Changes to a minibinder against a DUF6968 domain-containing protein

The target is a DUF6968 domain-containing protein from Pseudonocardiaceae.

Target sequence: MDEHFPTEVVASRKLVGPNGPITVSIGRPRPFDETDPEGDHHCPVRIEGLEEDPVDLSVAGVDSLQALILALGAIGDRVGSARQDLSFLGRPELGLLASQRVSPESTVLSVRMSTA

Starting binder sequence: MSKEKLEKAKKTLYEAVEEVAKKKGMKPDFVVDVIMSQIYKDPDNLEEKIKRVFKEKKEYIEKIGRSGAQGANLVAQFVNQLWLEEQ

Co-folded model of the target and the binder:
């Protein structure tokens, strides 16, 4: 993880856990090779308060959109793997994506969220 | 996980991906960092899980050669699957 977590956060969510607040931040996707802006991208994520140290993820995709979508899935997977009693706005539904791998190259991402 | 075991796991992963990453014009260290960032922390068995993934998922690992991003994500997913099976 030698890449610095980017200074620009493009989206975030705050959760409440048994040990206090948890902050999920997702940064702007960037090309792996800045001289090839149409190539593979990686999307940085930071999760604070979930584990003893901040969690930094870098999630790859074949373009910026795939990297972003898969990063959202990785967030949900990482938060869920901690198996903590978490809430968002006082509810147990966190509004994070759940991933289900269909094949080596295909995953289904789903979310249920309150729109009220 | 001890610092020593984490560095062994990174070295094992580097050796497994180095040739394919270079063929794809990707820095092996960066590929290792991307994969490691996605792996759930595991106190003592990470190196063994990495070795097992490359031993058992040979055909899936060759997908690093078709797209570096797809290969990296598959390796991380398979390692995490082994971790989940232990929980």
């Amino acid at each position: 993880m030698d890449e610095h977590f980017p200074t620009e956060v493009v989206a975030s969510r705050k959760l409440v856990g048994p040990n206090g607040p948890i902050t999920v931040s997702i940064g702007r996707p960037r090309p792996f090779d800045e001289t090839d802006p149409e190539g593979d991208h990686h999307c940085p994520v930071r999760i604070e308060g979930l584990e003893e140290d901040p969690v930094d993820l870098s999630v790859a995709g074949v373009d910026s959109l795939q990297a972003l979508i898969l990063a959202l899935g990785a967030i949900g997977d990482r938060v869920g793997s901690a198996r903590q009693d978490l809430s968002f706005l006082g509810r147990p539904e966190l509004g994070l994506l759940a991933s289900q791998r269909v094949s080596p190259e295909s995953t289904v991402l789903s979310v249920r969220m309150s729109t009220a | 996980m001890s610092k020593e075991k984490l560095e062994k796991a990174k070295k094992t992963l580097y050796e497994a991906v180095e040739e394919v990453a270079k063929k794809k014009g990707m820095k092996p260290d960066f590929v290792v960092d991307v994969i490691m960032s996605q792996i759930y922390k595991d106190p003592d068995n990470l190196e063994e899980k990495i070795k097992r993934v490359f031993k058992e998922k040979k055909e899936y690992i060759e997908k690093i050669g078709r797209s570096g991003a797809q290969g990296a994500n598959l390796v991380a997913q398979f390692v995490n699957q082994l971790w989940l099976e232990e929980q």

All structures and outcomes described here are computational predictions, not measurements.

Round 1 makes Q38E and K63S in the starting binder. Gln38, in helix 2, hydrogen-bonds to the backbone of target Ser58 and rests against target Val59, while Lys63, in helix 3, has no lasting contact. In a word, the predicted result is worse. The variant cannot be placed reliably on the target. Glutamate lacks glutamine's hydrogen-bond donor, which may matter here, but the two changes are not separated. The starting design remains the running best.

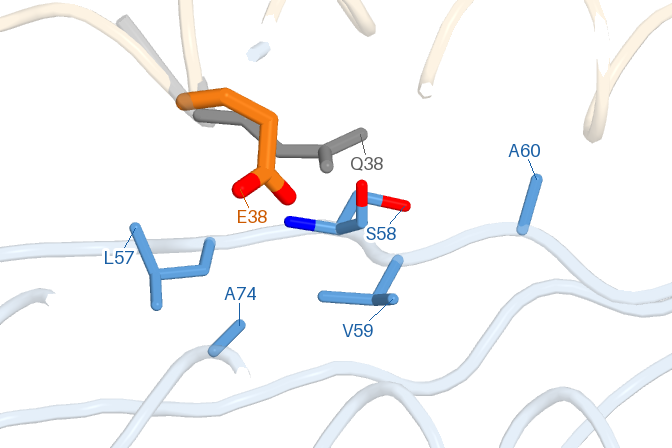
Q38E, overlaid on the earlier design's pose near target Ser58 and Val59, with the old side chain gray, the new one orange and target residues blue. Throughout, dashed lines are the polar contacts of just the one model drawn; the text counts only contacts that most of the models share.

Round 2 pairs I64V with Q77Y. The binder's Ile64, in helix 3, makes no stable contact, and its Gln77, in helix 4, hydrogen-bonds to target Arg101. As modeled, the pair appears to enhance binding. Val64 now touches target Glu105, and Tyr77 lies against target Arg101 and Pro104. An aromatic ring plausibly suits the flat faces of arginine and proline, although the credit cannot be divided. Both changes enter the running best.

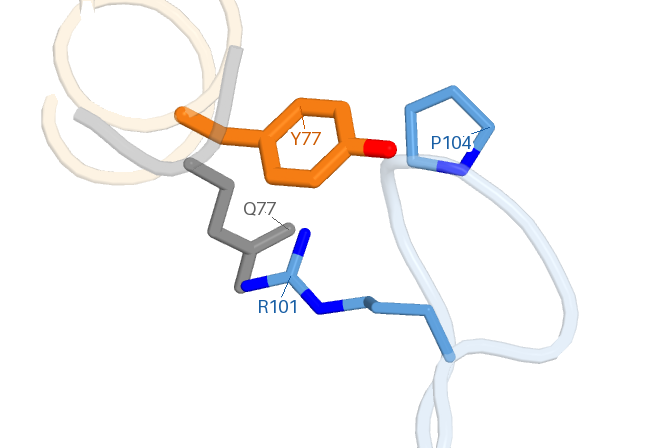
Q77Y beside target Arg101 and Pro104.

Round 3 tests S37A and F78W. Ser37, in binder helix 2, touches target Met1 and Leu57 and hydrogen-bonds to the backbone of target Ser58. Phe78, in helix 4, rests on target Pro104. The call for this pair is that predicted binding is down. No dependable binding position emerges. Alanine has no hydroxyl to offer the target strand, and tryptophan may be too bulky, so either could be responsible. Neither is kept.

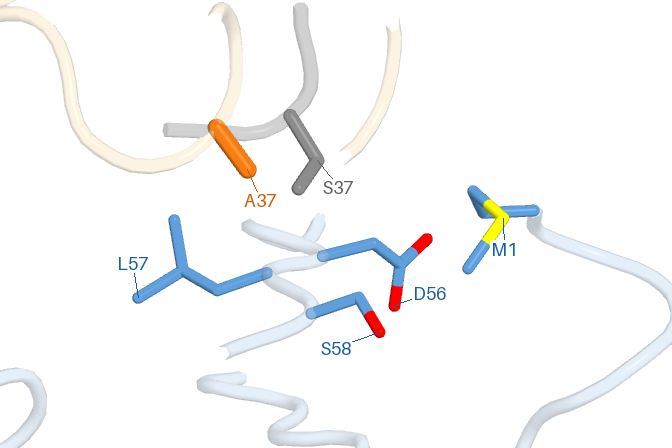
S37A near target Met1, Leu57 and Ser58.

Round 4 combines V34S and V64E. Val34, in binder helix 2, contacts target Phe32 and Ser58, and Val64 contacts target Glu105. The prediction is best summed up as roughly neutral. Ser34 hydrogen-bonds to the backbone of target Ala60, whereas Glu64 brings a like charge close to Glu105. Elsewhere, binder Ser67 gains a hydrogen bond to target Asp40 and Tyr77 reaches target Ser103, while binder Gln38 loses its hydrogen bond and Asn73 its packing on Ala60. Gains and losses may cancel, and the running best stands.

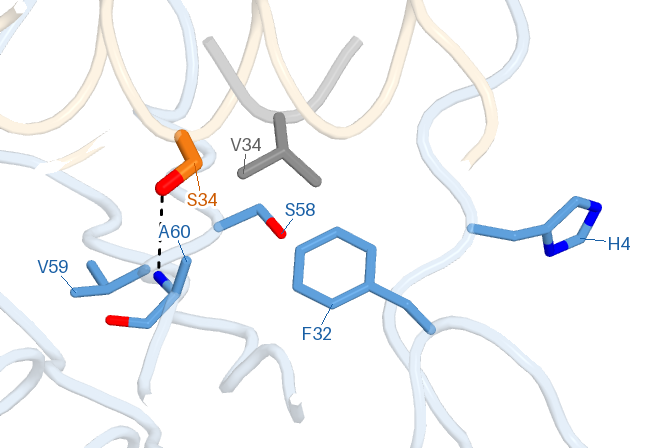
V34S near target Phe32, Ser58 and Ala60.

Round 5 makes S37G and A69V. Ser37 bonds to the backbone of target Ser58. Ala69, near the start of binder helix 4, nestles against target Asp40, Ala60 and Gly61 and hydrogen-bonds to Asp40 through its own backbone. In the model, these changes appear to impair binding severely. The binder's placement becomes uncertain, and both are dropped. Glycine removes the hydroxyl and can loosen a helix, while branched valine may crowd a site fitted to a methyl group.

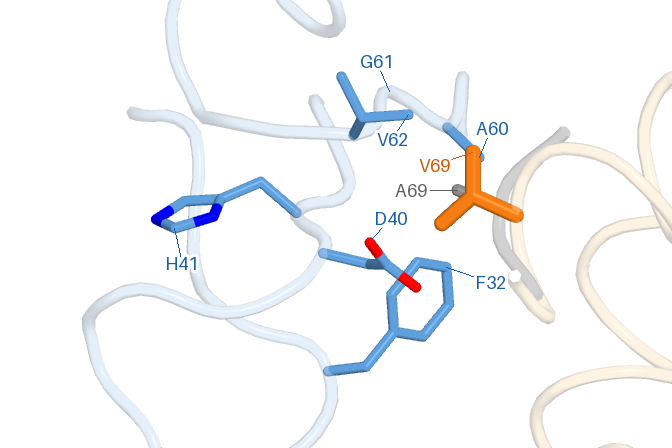
A69V among target Asp40, Ala60 and Gly61.

Round 6 introduces Q70E and F78M in binder helix 4, where Gln70 touches target Val62 and Phe78 touches target Pro104. Here the call is a fall in predicted binding. Glu70 still meets Val62, but Met78 holds no contact. Binder Tyr77 also leaves Pro104, and binder Leu74 leaves target Glu105. The phenyl ring may help organize this patch, though the added charge could also contribute. The running best is unchanged.

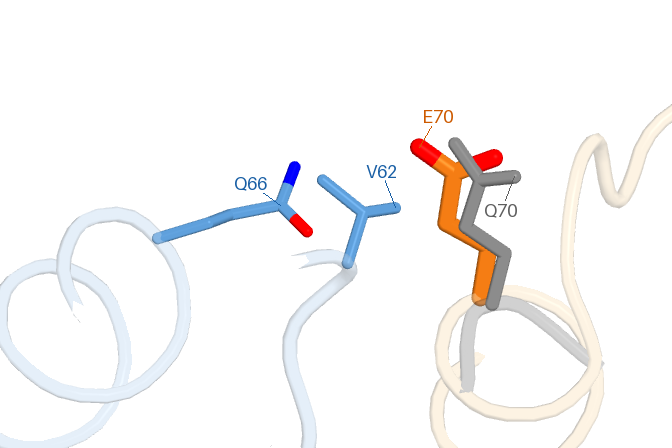
Q70E beside target Val62 and Gln66.

Round 7 tests S37Y alone, replacing the serine that sits against target Met1 and Leu57 and bonds to the backbone of target Ser58. Put briefly, the predicted result is much worse. No well-defined complex is obtained, and the change is discarded. Tyrosine retains a hydroxyl but carries it at the end of a large ring, which probably neither fits the space nor reproduces serine's close hydrogen bond.

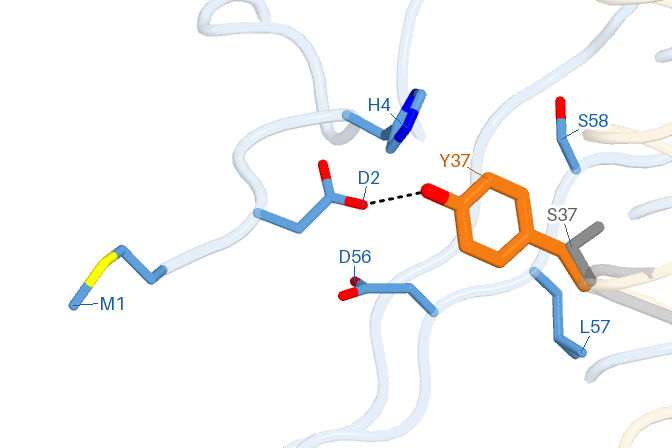
S37Y near target Met1, Leu57 and Ser58.

Round 8 makes the single change V34A, at the binder valine that contacts target Phe32 and Ser58. The modeled change appears to enhance binding greatly. Ala34 only grazes target Phe32, Ser58 and Ala60. Binder Ser37 now packs against Ser58, and binder Lys41 forms a salt bridge with target Glu51. Meanwhile, binder Phe30 leaves target His42, Gln38 loses its bond to Ser58, and Asn73 no longer packs on Ala60. A smaller, helix-favoring residue may let helix 2 settle better. Serine is small too, and in round 4 its polarity or the accompanying Glu64 may have offset any benefit. V34A joins the running best.

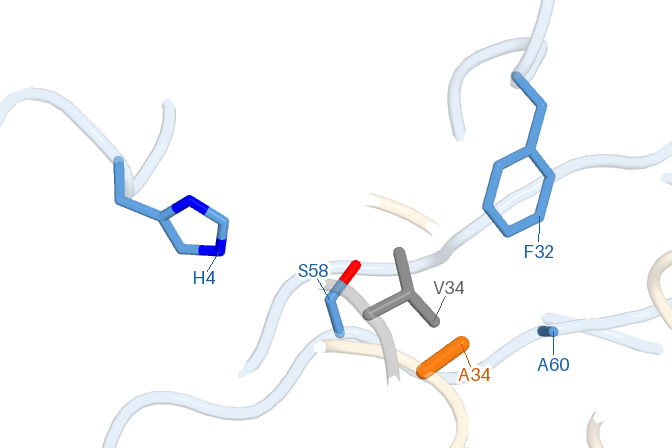
V34A near target Phe32, Ser58 and Ala60.

Round 9 pairs D33Q with N73H. Asp33, in binder helix 2, just brushes target Ser58. Asn73, in helix 4, hydrogen-bonds to the backbone of target Ala60 and, through its own backbone, to target Arg101. The call is that predicted binding is sharply down. The variant finds no reliable position and is not retained. Histidine's ring may be unable to match the short amide's geometry, although D33Q cannot be excluded as a cause.

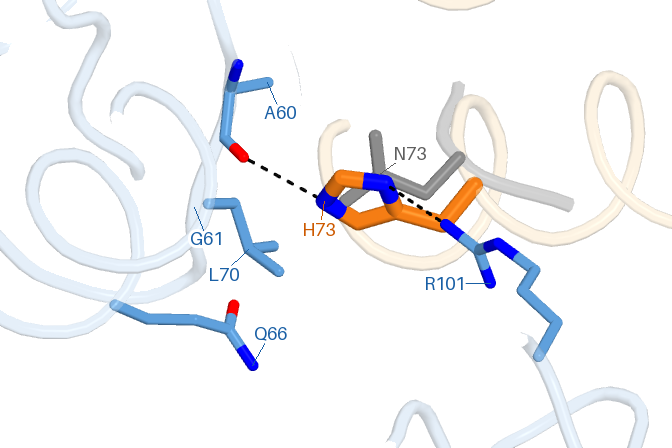
N73H near target Ala60, Gly61 and Arg101.

Round 10 tests Q38M and A69H. Binder Gln38 by now only skims target Val59 and Ala74, whereas Ala69 remains tucked against target Asp40, Ala60 and Gly61. In short, the prediction is far worse. The binding arrangement is left unresolved, and neither change is kept. A ring in alanine's tight site is the likelier cause, given how little Gln38 touches.

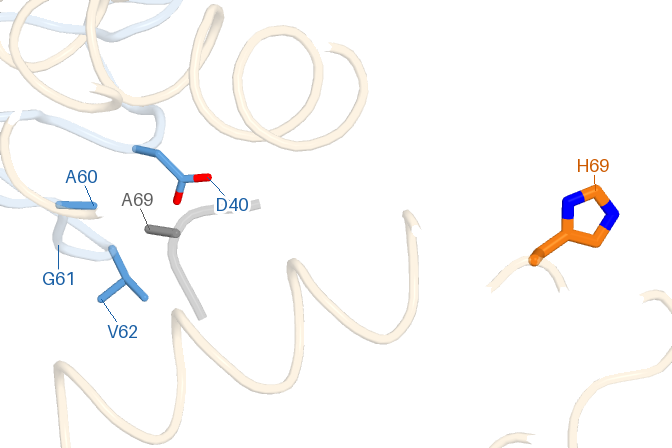
A69H, overlaid on the earlier design's pose, near target Asp40, Ala60 and Gly61.

Round 11 combines S37L and N73I. The binder's Ser37 and Asn73 hydrogen-bond to the backbone of target Ser58 and Ala60, respectively. Modeled together, the changes appear to weaken binding greatly. Again the binder cannot be positioned with confidence. Neither hydrocarbon side chain can satisfy the polar backbone of this strand, which probably explains the loss. The running best stays in place.

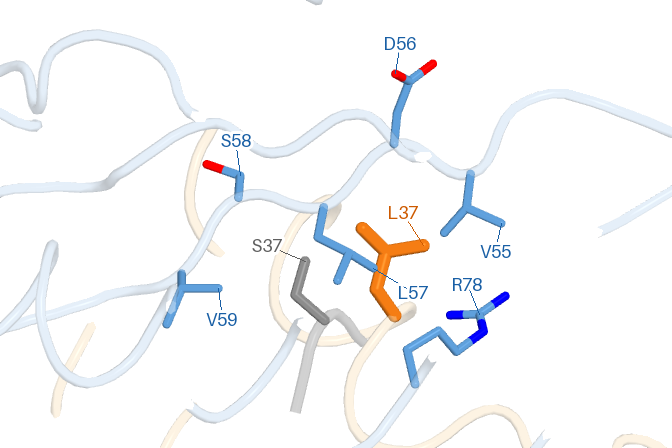
S37L, overlaid on the earlier design's pose, near target Leu57, Ser58 and Val59.

Round 12 makes F30D and Y40P. Phe30, in binder helix 2, touches target Phe32, and Tyr40, in the loop after that helix, has no persistent contact in the running best. For this pair, the call is that predicted binding is up. Asp30 still touches Phe32, Pro40 makes no lasting contact, and binder Ser37 loses its packing against target Ser58. The contacts do not explain the gain, though proline may stiffen the loop. Both changes are carried forward.

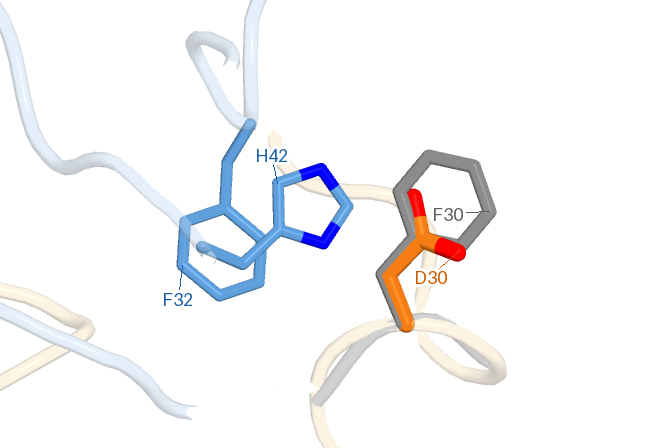
F30D beside target Phe32 and His42.

Round 13 tests K49L, at a lysine in binder helix 3 with no regular target contact. In a word, the predicted effect is neutral. Leu49 likewise stays clear of the target, and binder Lys41 loses its packing against target Glu51. The position probably lies too far from the interface to matter much, and the change is not adopted.

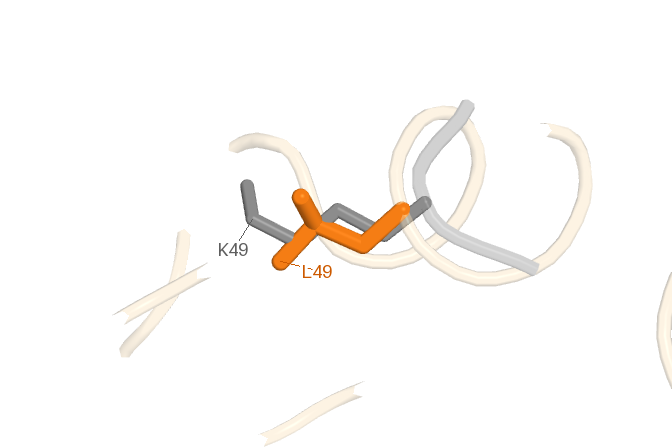
K49L, with no target residue close enough to be drawn.

Round 14 pairs D33E with A69S. Binder Asp33 lightly touches target Ser58, and Ala69 sits against target Asp40, Ala60 and Gly61. The modeled pair appears to impair binding. Yet Glu33 packs against Ser58, and Ser69 keeps alanine's contacts while adding hydrogen bonds to Asp40 and the Gly61 backbone. These additions do not account for the decline, but burying a hydroxyl may cost more than its bonds return. Both changes are set aside.

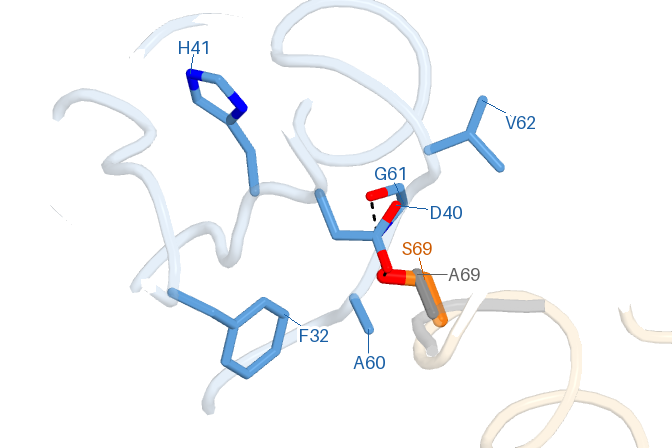
A69S among target Asp40, Ala60 and Gly61.

Round 15 makes A69Y alone, at the same binder alanine beside target Asp40, Ala60 and Gly61. The call here is a steep drop in predicted binding. No trustworthy placement is found, and Ala69 stays. With no second change involved, the result supports the inference that this site has no room for a large side chain.

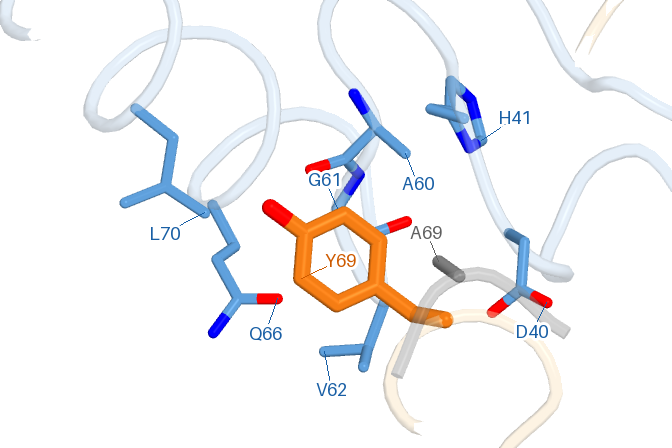
A69Y, overlaid on the earlier design's pose, near target Asp40, Ala60, Gly61 and Val62.

Round 16 tests D30E with A69S. Binder Asp30 contacts target Phe32, and Ala69 contacts target Asp40, Ala60 and Gly61. Summed up, the predicted result is much worse. The complex is poorly defined, and neither change is retained. Because Ser69 allowed a defined complex in round 14, the longer Glu30 may add to the damage, but neither is tested alone.

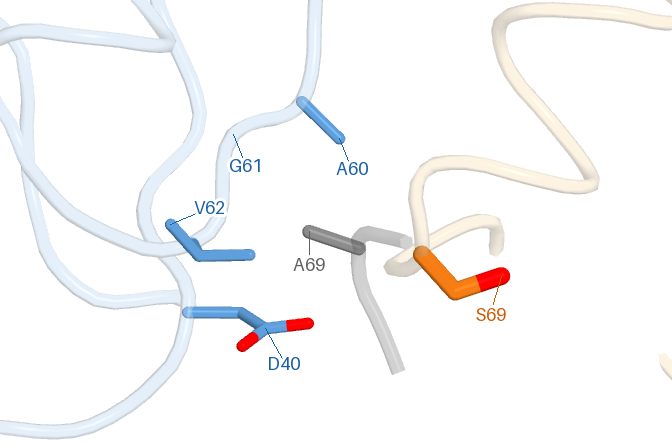
A69S near target Asp40, Ala60, Gly61 and Val62.

Round 17 introduces V64T and S67G. Binder Val64 rests on target Glu105, and Ser67, in the loop before helix 4, hydrogen-bonds to target Asp40. As modeled, the changes appear to reduce binding. Thr64 preserves the Glu105 contact, but Gly67 makes none, and the backbone of binder Gly68 also loses its bond to Asp40. A weaker hold on this aspartate is the likely reason. The running best is retained.

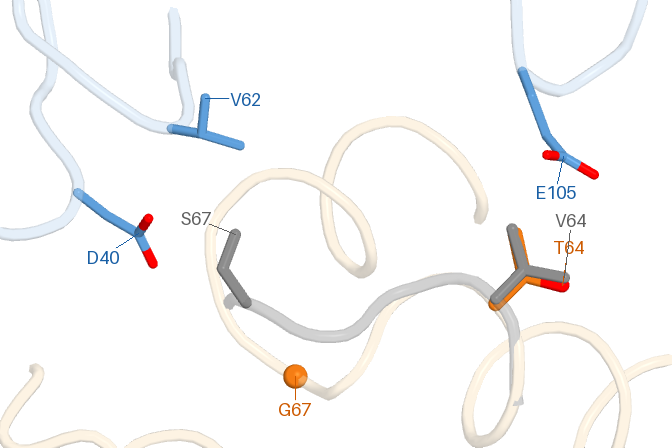
V64T and S67G near target Asp40, Val62 and Glu105.

Round 18 combines N73Q and Y77Q. Binder Asn73 bonds to the backbone of target Ala60, and Tyr77 covers target Arg101, Ser103 and Pro104. The call is that predicted binding is far lower. Gln73 keeps the bond and packs on Ala60, while Gln77 touches Arg101 and Pro104 and bonds to the latter's backbone. However, the Ser103 contact disappears, binder Leu74 leaves Pro104, and binder Lys41 stops packing on target Glu51. Losing the ring and lengthening residue 73 may both disturb the seating of helix 4. Neither change is kept.

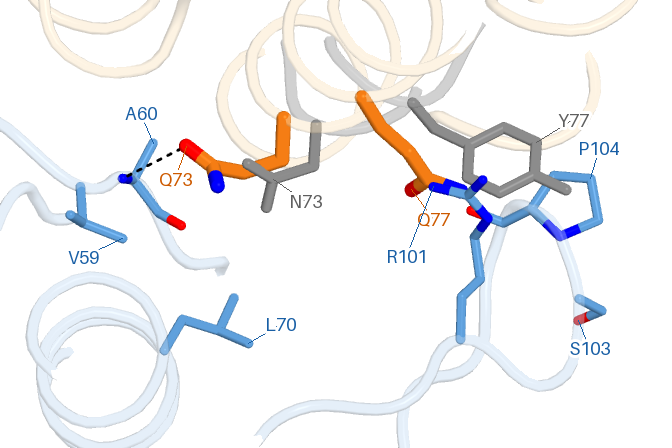
Y77Q and N73Q near target Ala60, Arg101, Ser103 and Pro104.

The best design overall comes from round 12 and carries F30D, V34A, Y40P, I64V and Q77Y. Its interface is modeled with confidence, and its predicted binding is far better than that of the starting design.

Final binder sequence: MSKEKLEKAKKTLYEAVEEVAKKKGMKPDDVVDAIMSQIPKDPDNLEEKIKRVFKEKKEYIEKVGRSGAQGANLVAYFVNQLWLEEQ

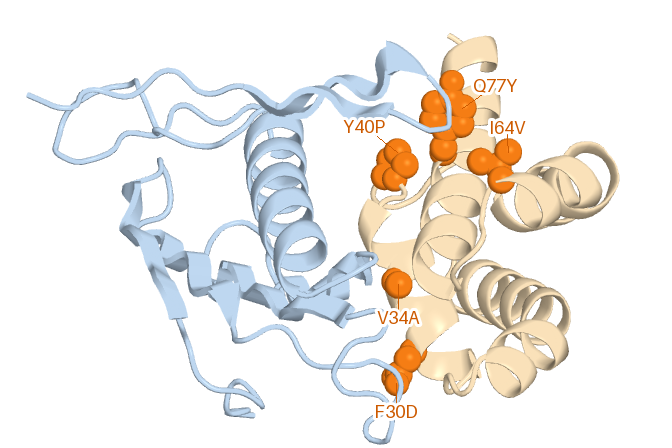
The final complex, with the target pale blue, the binder pale orange and the side chains that differ from the start as orange spheres.

The predictions favor a binder that meets the target strand from Leu57 to Gly61 with short side chains. Binder Ser37 and Asn73 supply hydrogen bonds to its backbone, and alanine is preferred at binder positions 34 and 69, with V34A the only gain traced to a single change. Binder Ser67 and the backbone of Gly68 and Ala69 hold target Asp40. Larger groups are favored around target Pro104, where binder Tyr60, Leu74, Tyr77 and Phe78 gather, with Val64 beside target Glu105. At the edges, binder Met26 and Asp30 touch target Phe32, and binder Lys41 pairs with target Glu51.

The predictions most clearly disfavor bulk at binder positions 37 and 69. Less certainly, since these changes come in pairs, they argue against removing the hydroxyl at 37 or 67 and against replacing Asn73, Tyr77 or Phe78. They also suggest that a close fit matters more here than extra hydrogen bonds.